User: What surface does this nanobody cover on its target, a TetR family transcriptional regulator from Eubacteriales?

The target sequence is MPKQTFFNLPAEKRKWILNVAVKEFAEQGYKGANISRMVQEAGIAKGSFYQYFEDKDDLYLYIVTIIAGKKLAVYEREKGRLEDLSLTGFLRMISHQMFRDFTENPELLRIGADFVQLEGEPVHQKIMKLYPDITSSFYVPFIEHEIGQGEISGKVNPRLLNFILISLGMYLSYYLKTTNAETIHEELIDQILDDMEYILKNGIYTDKGKSM

The starting nanobody is QVQLVESGGGSVQAGGSLRLSCAASGTFEFILARGWFRQAPGKEREGVAALLKNFGVTYYADSVKGRFTVSLDNAKNTVYLQMNSLKPEDTALYYCAAASFFSGPIFDSDDYNYWGQGTQVTVSA

Predicted structure:
């Protein structure tokens, strides 16, 4: 996480340094990102970088914290609406918020996609420790509420369904690359969400398939 | 549902010390930061100290650096603000706060989701 000296900078300079860093990580990936290019592009001395951050990991962790925070902001806003908001409604809201945020800055979408490929790296472990409950319980309140209302089957394991939904969300950008979409747009997101909602509400088997 | 309750405020002479406590009740599912803010009469709320829960990293306003210390007791789910060498300009209503995320500076009050009711600190000359 950033040192206090970074937060003491004027707001415009902080935003500029972060924008330069986001572009470097998006273009070069985590492993290819280079501090010397960042400081040259930001117009700061290399020694100034180390006054702000311990290393590249420190800066990367901060950027991922900002990305995760956008998703958590939707959660904090909507968690009091369990009576009015279904699990599938919440999934749609999260996806649209993430789409709007990343449409304004596609470099954040690229960083999110590359993060999945860092599994096994020390930096990935540090990020997963930052929000230990996000992967274990994020959707559980919505799932448990709908089980209690009889809208989701009581046979559903809430923690397993939460794990499935988190895992799909983490790999969504990788899935989108396989569809050969040239650009990600709202209609594509809605189509994916409609297909996911169909699977959640109907399953994949017909009556014929279930009898086998 | 998180609730934050401050205690330990009061009156003290300049040069004295106080320790504020912020007890949390309820489930803290996605709390990244615990912090202290203050508001003097007629002034805007300002950040004082903050702690990142899982990193043990602390941040301080320049006006309190070296005099104030923030700490966390995980077993009691309680954050403390140890205030030493108090000055009359430290007189304010002190709030504890918690954030599940931050999108910018650690002392951006808009990023803090949970707030206590405040505890008064008065430092006389």
């Amino acid at each position: 996480m950033p040192k206090q000296t970074f937060f003491n900078l004027p707001a415009e300079k902080r935003k500029w340094i972060l924008n330069v860093a986001v572009k470097e990580f998006a273009e070069q990936g985590y492993k290819g990102a280079n501090i010397s290019r960042m400081v040259q592009e930001a117009g700061i001395a290399k020694g100034s970088f180390y006054q702000y951050f311990e290393d590249k990991d420190d800066l990367y962790l901060y950027i991922v914290t900002i990305i995760a925070g956008k998703k958590l902001a939707v959660y904090e806003r909507e968690k009091g609406r369990l009576e009015d908001l279904s699990l599938t409604g919440f999934l749609r809201m999260i996806s649209h918020q993430m789409f709007r945020d990343f449409t304004e800055n596609p470099e954040l979408l690229r960083i999110g996609a590359d993060f999945v490929q860092l599994e096994g790296e020390p930096v990935h472990q540090k990020i997963m420790k930052l929000y230990p409950d996000i992967t274990s319980s994020f959707y559980v309140p919505f799932i448990e509420h709908e089980i209690g209302q009889g809208e989701i089957s009581g046979k559903v394991n809430p923690r397993l369904l939460n794990f499935i939904l988190i895992s799909l969300g983490m790999y969504l950008s990788y899935y989108l690359k396989t569809t050969n979409a040239e650009t990600i747009h709202e209609e594509l997101i809605d189509q994916i969400l409609d297909d996911m909602e169909y699977i959640l509400k109907n399953g994949i088997y017909t009556d014929k398939g279930k009898s086998m | 549902q998180v609730q934050l309750v401050e205690s330990g405020g009061g009156s003290v002479q300049a040069g004295g010390s106080l320790r504020l406590s912020c007890a949390a009740s309820g489930t803290f599912e996605f709390i990244l930061a615990r912090g202290w803010f203050r508001q003097a009469p007629g002034k805007e709320r300002e950040g004082v100290a903050a702690l990142l829960k899982n990193f043990g990293v602390t941040y301080y306003a320049d006006s309190v650096k070296g005099r104030f210390t923030v700490s966390l007791d995980n077993a009691k789910n309680t954050v403390y603000l140890q205030m030493n060498s108090l000055k009359p300009e430290d007189t304010a209503l002190y709030y504890c706060a918690a954030a599940s995320f931050f999108s910018g500076p650690i002392f951006d009050s808009d990023d803090y989701n949970y707030w206590g009711q405040g505890t008064q600190v008065t430092v006389s000359a």

Advisor: The site is mostly helical, with aromatic, aliphatic and charged side chains, and also takes in the target's N-terminal tail and a loop between helices. Every structure and outcome here comes from a predictive model, with no binding measurements behind it. Residues are numbered sequentially along each chain, without an antibody numbering scheme.

User: What does F101G do in the nanobody's CDR3?

Advisor: F101 has no assignable contacts, because the starting design cannot be placed reliably on the target. The variant is predicted to bind far more tightly. G101 lies lightly against target T65, G69 and Y131, which suggests that the loop needs to approach more closely than a phenyl ring allows. This becomes the working design.

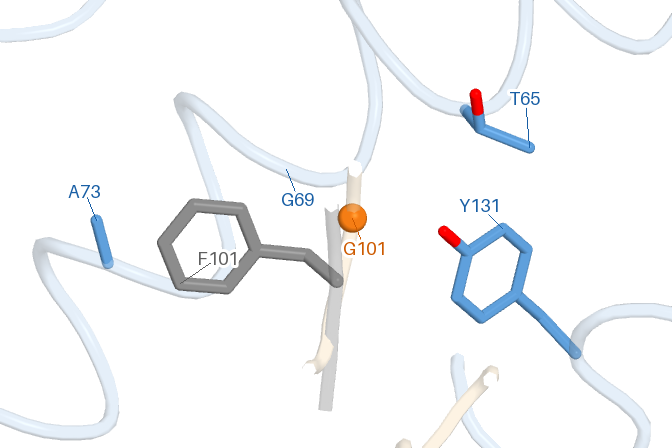
F101G beside target T65, G69, A73 and Y131, with the old side chain in gray, the new in orange and target residues in blue. In every panel, a dashed line is a polar contact in that particular model; only those that persist from model to model count as bonds in the text.

User: And G104L, further along CDR3?

Advisor: The backbone of G104 hydrogen-bonds to target Y62. Leucine is expected to reduce affinity sharply, and the nanobody no longer has a dependable placement. The loop may rely on glycine's small size or backbone freedom, so G104 stays.

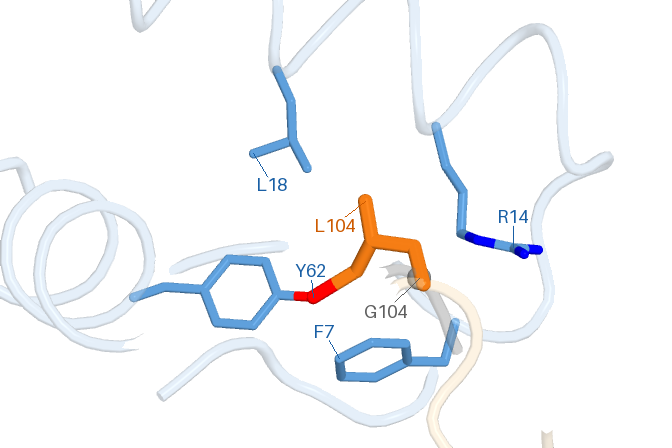
G104L with target F7, R14, L18 and Y62.

User: How does L52R/F102I fare?

Advisor: L52 in CDR2 rests against target M1, while F102 in CDR3 grazes M1, Y62, T65 and I66. The pair makes a much poorer predicted binder, with no settled pose, and is dropped. Either a charge at a nonpolar contact or the loss of an aromatic ring could be responsible.

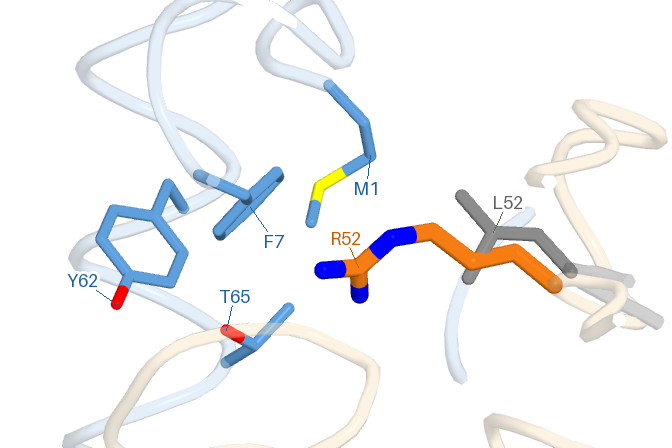
L52R, overlaid on the earlier design's pose, with target M1, F7, Y62 and T65.

User: What about F55D in CDR2?

Advisor: F55 lies against target L61, K126, K129 and L130. Predicted binding is about the same with aspartate, although D55 only brushes M1, K129 and L130. Attraction to the nearby lysines might offset the lost packing. The working design keeps F55.

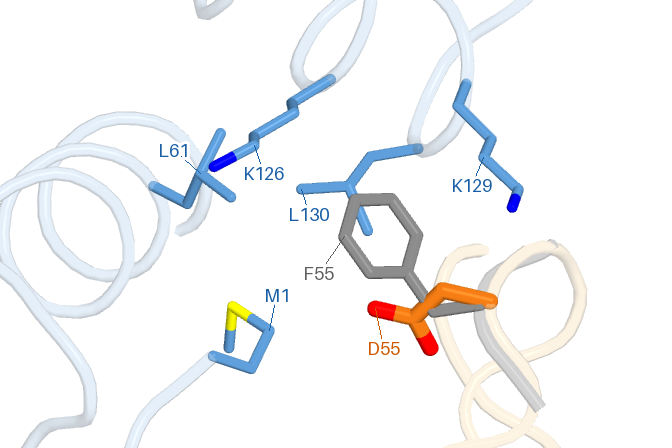
F55D among target M1, L61, K126, K129 and L130.

User: What happens next door with N54Y?

Advisor: N54 forms a hydrogen bond with the backbone of target K129. Tyrosine is predicted to weaken binding greatly, leaving the nanobody's position uncertain. Its ring may be hard to fit where a short amide meets the target's main chain. N54 is retained.

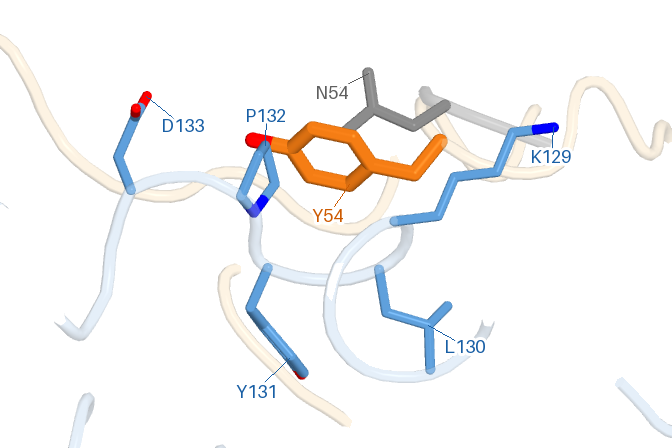
N54Y, superimposed on the earlier design's pose, beside target K129 through D133.

User: In CDR1, what is the effect of F30S?

Advisor: F30 nestles among target L72, Y75, D133, I134 and F138. The variant is predicted to bind far more weakly, and no reliable pose emerges. At this stage the nanobody may depend on covering that largely hydrophobic patch, which a small polar serine cannot do. F30 stays.

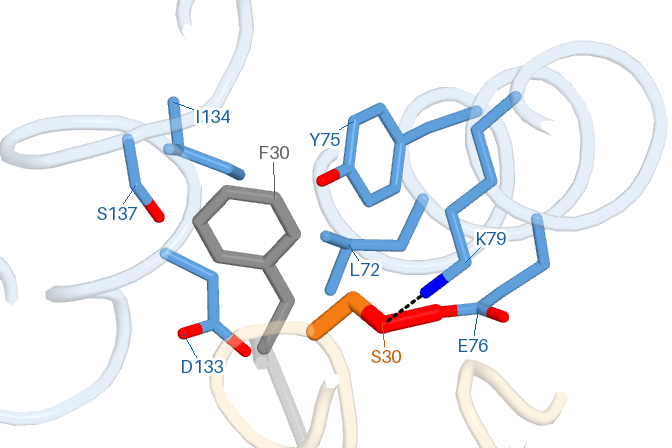
F30S with target L72, Y75, E76, K79, D133, I134 and S137.

User: And S100Y in CDR3?

Advisor: S100 contacts target L72, and its backbone hydrogen-bonds to Y131. The substitution is expected to enhance affinity. Y100 keeps both interactions, extends over target A73 and E76, and hydrogen-bonds to E76. A ring that covers the helix and ends in a hydroxyl probably suits this partly nonpolar, partly acidic spot.

Hydrogen bonds are lost elsewhere, from nanobody E29 to target Y75, N54 to the K129 backbone, and Y114 to K79. The working design is now F101G/S100Y.

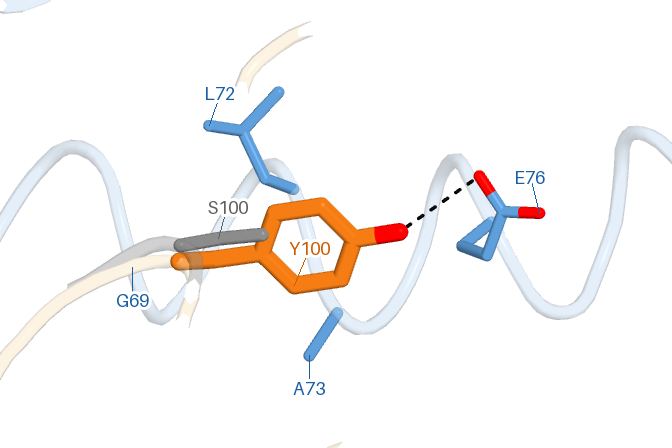
S100Y against target G69, L72, A73 and E76.

User: What does F102L/G104L do on that background?

Advisor: F102 makes glancing contact with target M1, Y62, T65 and I66, and the G104 backbone bonds to Y62. Together the leucines are predicted to weaken binding severely, with no trustworthy pose, and neither is kept. Given its earlier result, G104L could account for this, so F102L cannot be judged separately.

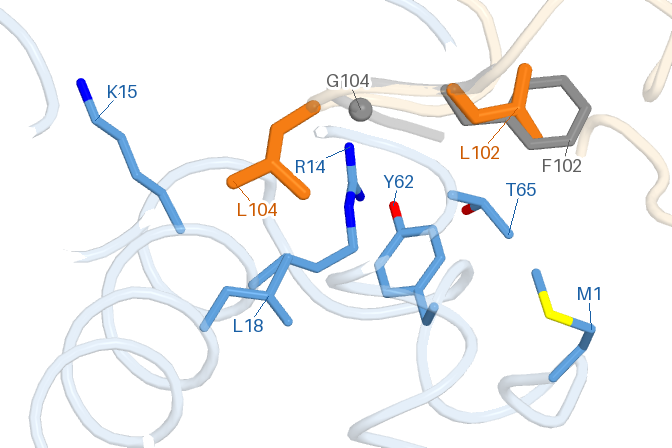
F102L/G104L with target M1, R14, K15, L18, Y62 and T65.

User: What about G104L alone, with Y100 present?

Advisor: G104 again starts with its backbone hydrogen bond to target Y62. The variant is a far poorer predicted binder and cannot be placed with confidence. G104L is thus enough for a large loss without F102L, perhaps by crowding or restricting the loop. Glycine remains.

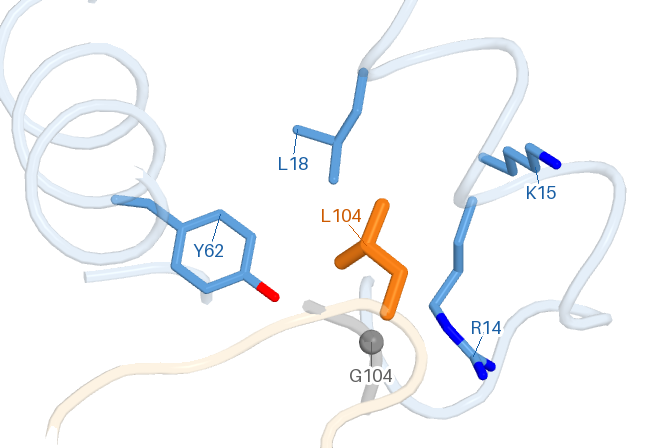
G104L near target R14, K15, L18 and Y62.

User: How does the neighbouring S103G turn out?

Advisor: S103 lightly touches target Y62 and I66. Glycine is expected to reduce affinity. G103 keeps only a faint contact with I66, and nanobody L32 in CDR1 loses its packing against target L130. Added flexibility here may loosen the fit, and the working design keeps serine.

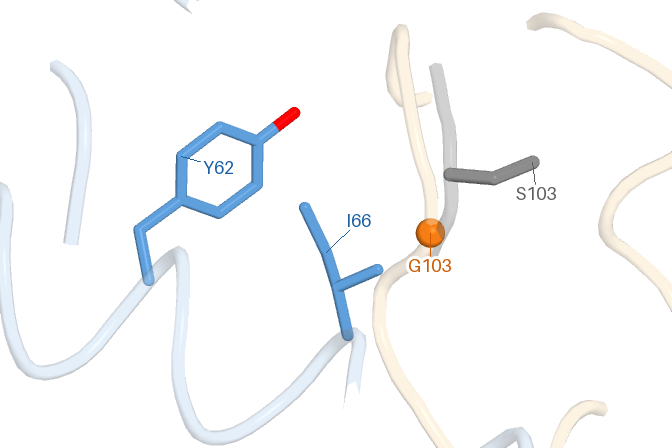
S103G beside target Y62 and I66.

User: Back in CDR2, what does N54R do?

Advisor: In the working design, N54 only skims target K129, L130 and P132. The variant is predicted to bind much more weakly. The pose shifts, leaving R54 in marginal contact with L130, Y131 and P132. Nanobody L32 loses its packing against target L130 and Y131, as does F55 against K129. This arrangement seems unable to fit a long side chain without disturbing its neighbours, so N54 stays.

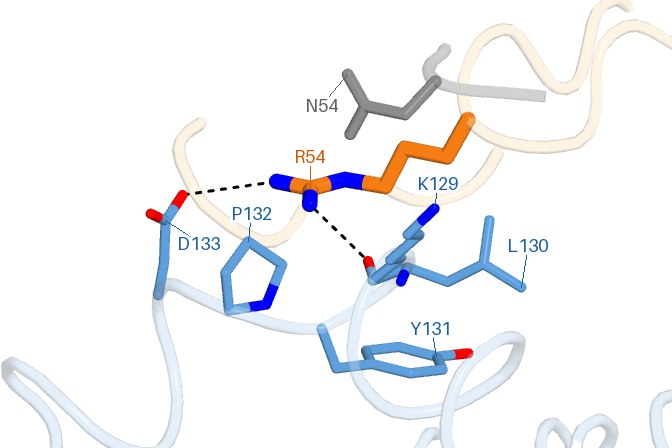
N54R alongside target K129, L130, Y131, P132 and D133.

User: What comes of V57N/P105G?

Advisor: V57 in CDR2 has no persistent target contact, and P105 in CDR3 leans on target R14. The pair is predicted to strengthen binding. N57 just reaches target M1 and P2, while G105 brushes F7, R14 and Y62.

Elsewhere, nanobody F102 and S103 settle against target Y62 and I66 respectively, and N54 hydrogen-bonds to the L130 backbone. Nanobody L32 loses its packing against L130, and G104 its bond to Y62. Removing proline may let CDR3 seat itself differently, but neither substitution can be credited alone. Both join the working design.

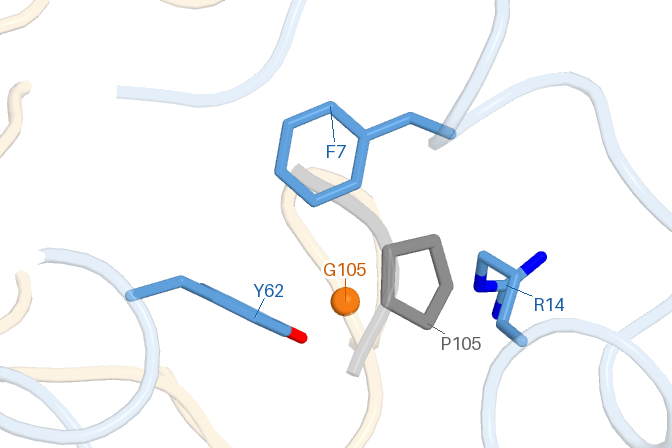
P105G with target F7, R14 and Y62.

User: What does N54R do in this setting?

Advisor: N54 now bonds to the backbone of target L130 and rests against P132. With arginine, predicted affinity is essentially unchanged. R54 lies along K129 and P132, and nanobody Y100 gains packing against target G69. The contrast with the earlier large loss suggests that V57N/P105G lets the interface accommodate arginine. With no gain, N54 is kept.

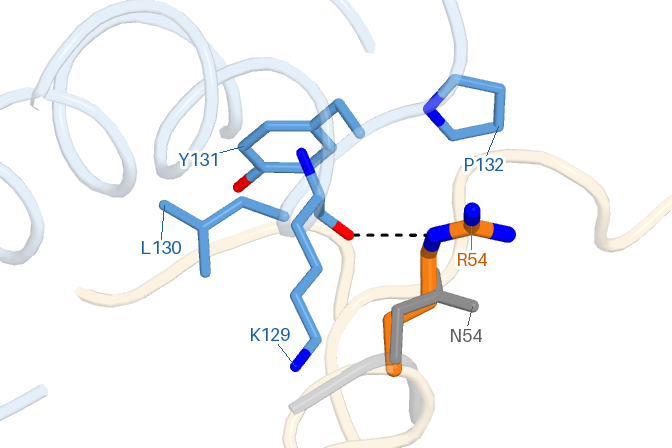
N54R next to target K129, L130, Y131 and P132.

User: And I106V in CDR3?

Advisor: I106 sits against target F7. The variant is a comparable predicted binder. Valine makes the same contact, so the extra carbon of isoleucine appears dispensable. The working design still carries I106.

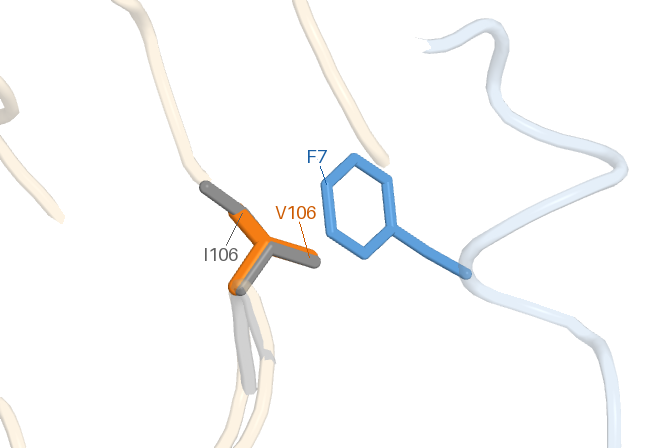
I106V beside target F7.

User: How does G104L behave with glycine at 105?

Advisor: The G104 backbone now hydrogen-bonds to target R14. Leucine is expected to reduce affinity, though less drastically than before. The R14 bond survives, and nanobody Y100 gains packing against target G69, as does F102 against M1 and F7. However, nanobody L32 loses its packing against Y131, and N54 loses both its L130 bond and its P132 packing. Making room for leucine apparently costs contacts in the other loops, so G104 stays.

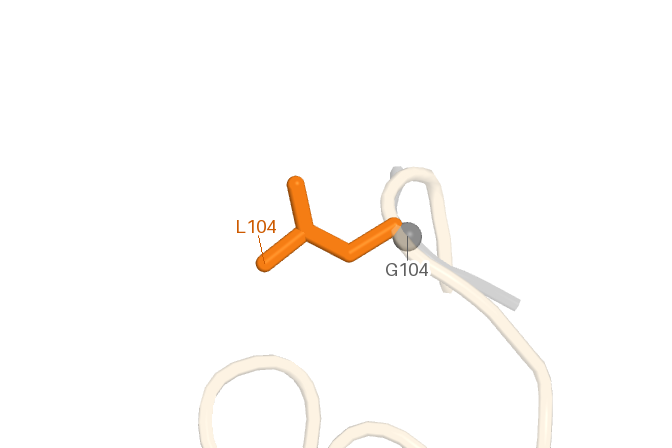
G104L, with no target residue near enough to be drawn.

User: What about F55V?

Advisor: F55 spans target M1, L61, K126, K129 and L130. Predicted binding hardly changes. V55 keeps K129 and L130, while nanobody E29 gains a salt bridge to target K79 and L32 regains L130. Together with F55D, this suggests that the ring is replaceable despite its broad contact. The substitution is not carried forward.

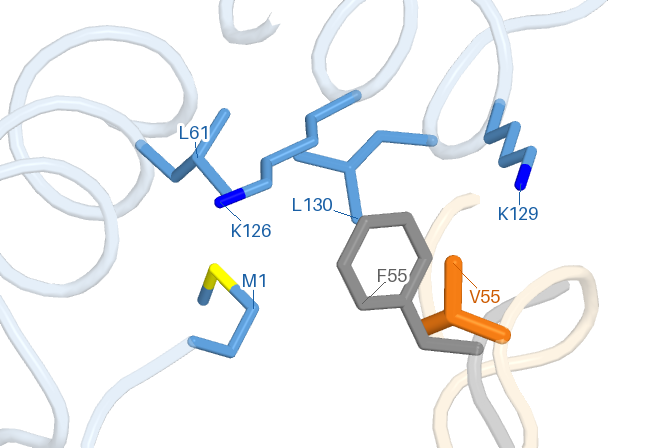
F55V with target M1, L61, K126, K129 and L130.

User: What does F30G do?

Advisor: F30 still covers target L72, Y75, D133, I134 and F138. The variant is predicted to bind about as tightly as the working design. G30 forms a backbone-to-backbone hydrogen bond with target L130, nanobody E29 meets P132, and L32 trades Y131 for M1 and L130. Nanobody N54 loses its L130 bond and P132 packing.

CDR1 seems to find a compensating arrangement. Both the replacement and the background differ from F30S, so either could explain the milder result. F30 is retained.

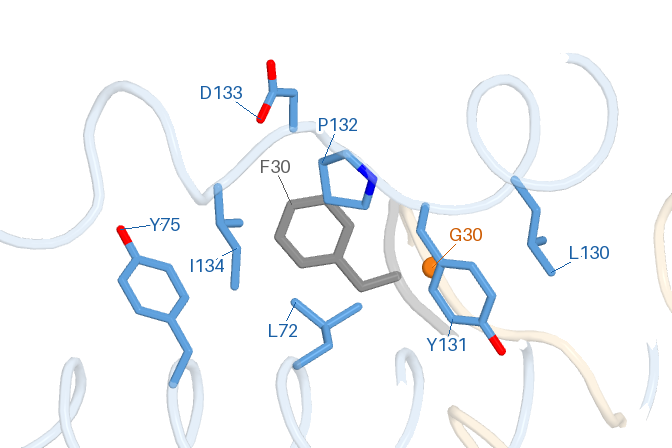
F30G with target L72, Y75 and L130 through I134.

User: Which design is best overall?

Advisor: The best is V57N/S100Y/F101G/P105G, which has a confidently modelled interface and is predicted to bind far more tightly than the start.

Its sequence is QVQLVESGGGSVQAGGSLRLSCAASGTFEFILARGWFRQAPGKEREGVAALLKNFGNTYYADSVKGRFTVSLDNAKNTVYLQMNSLKPEDTALYYCAAAYGFSGGIFDSDDYNYWGQGTQVTVSA

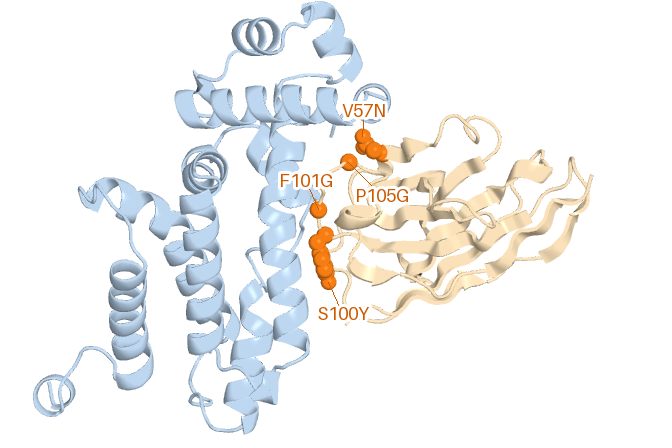
The whole final complex, with the target in pale blue, the nanobody in pale orange and side chains that differ from the start as orange spheres.

User: So what does this target want from a binder?

Advisor: The predictions favor a CDR3 that fits closely against the helices. That means glycine at 101 and tyrosine at 100, where it covers target L72 and A73 and hydrogen-bonds to E76. They also favor serine over glycine at 103, against target I66, glycine at 104, near R14, and N57 with G105 as a pair. Nanobody F102 meets target Y62, and either isoleucine or valine at 106 suits F7.

Outside CDR3, nanobody F30 covers the hydrophobic patch around target L72 and F138, L32 meets T65 and Y131, and L52 meets M1. A compact N54 bonds to the target backbone. Nanobody Y59 and framework Y60 hydrogen-bond to target P2 and Q4 respectively, though no variant tests them. Position 55 is permissive, accepting phenylalanine, valine or aspartate.

The predictions argue against phenylalanine at 101, leucine at 104 in every background tried, and the L52R/F102I pair. Bulky residues at 54 and small ones at 30 call for caution: they bring large predicted losses in earlier designs, yet R54 and G30 are each tolerated in the best one.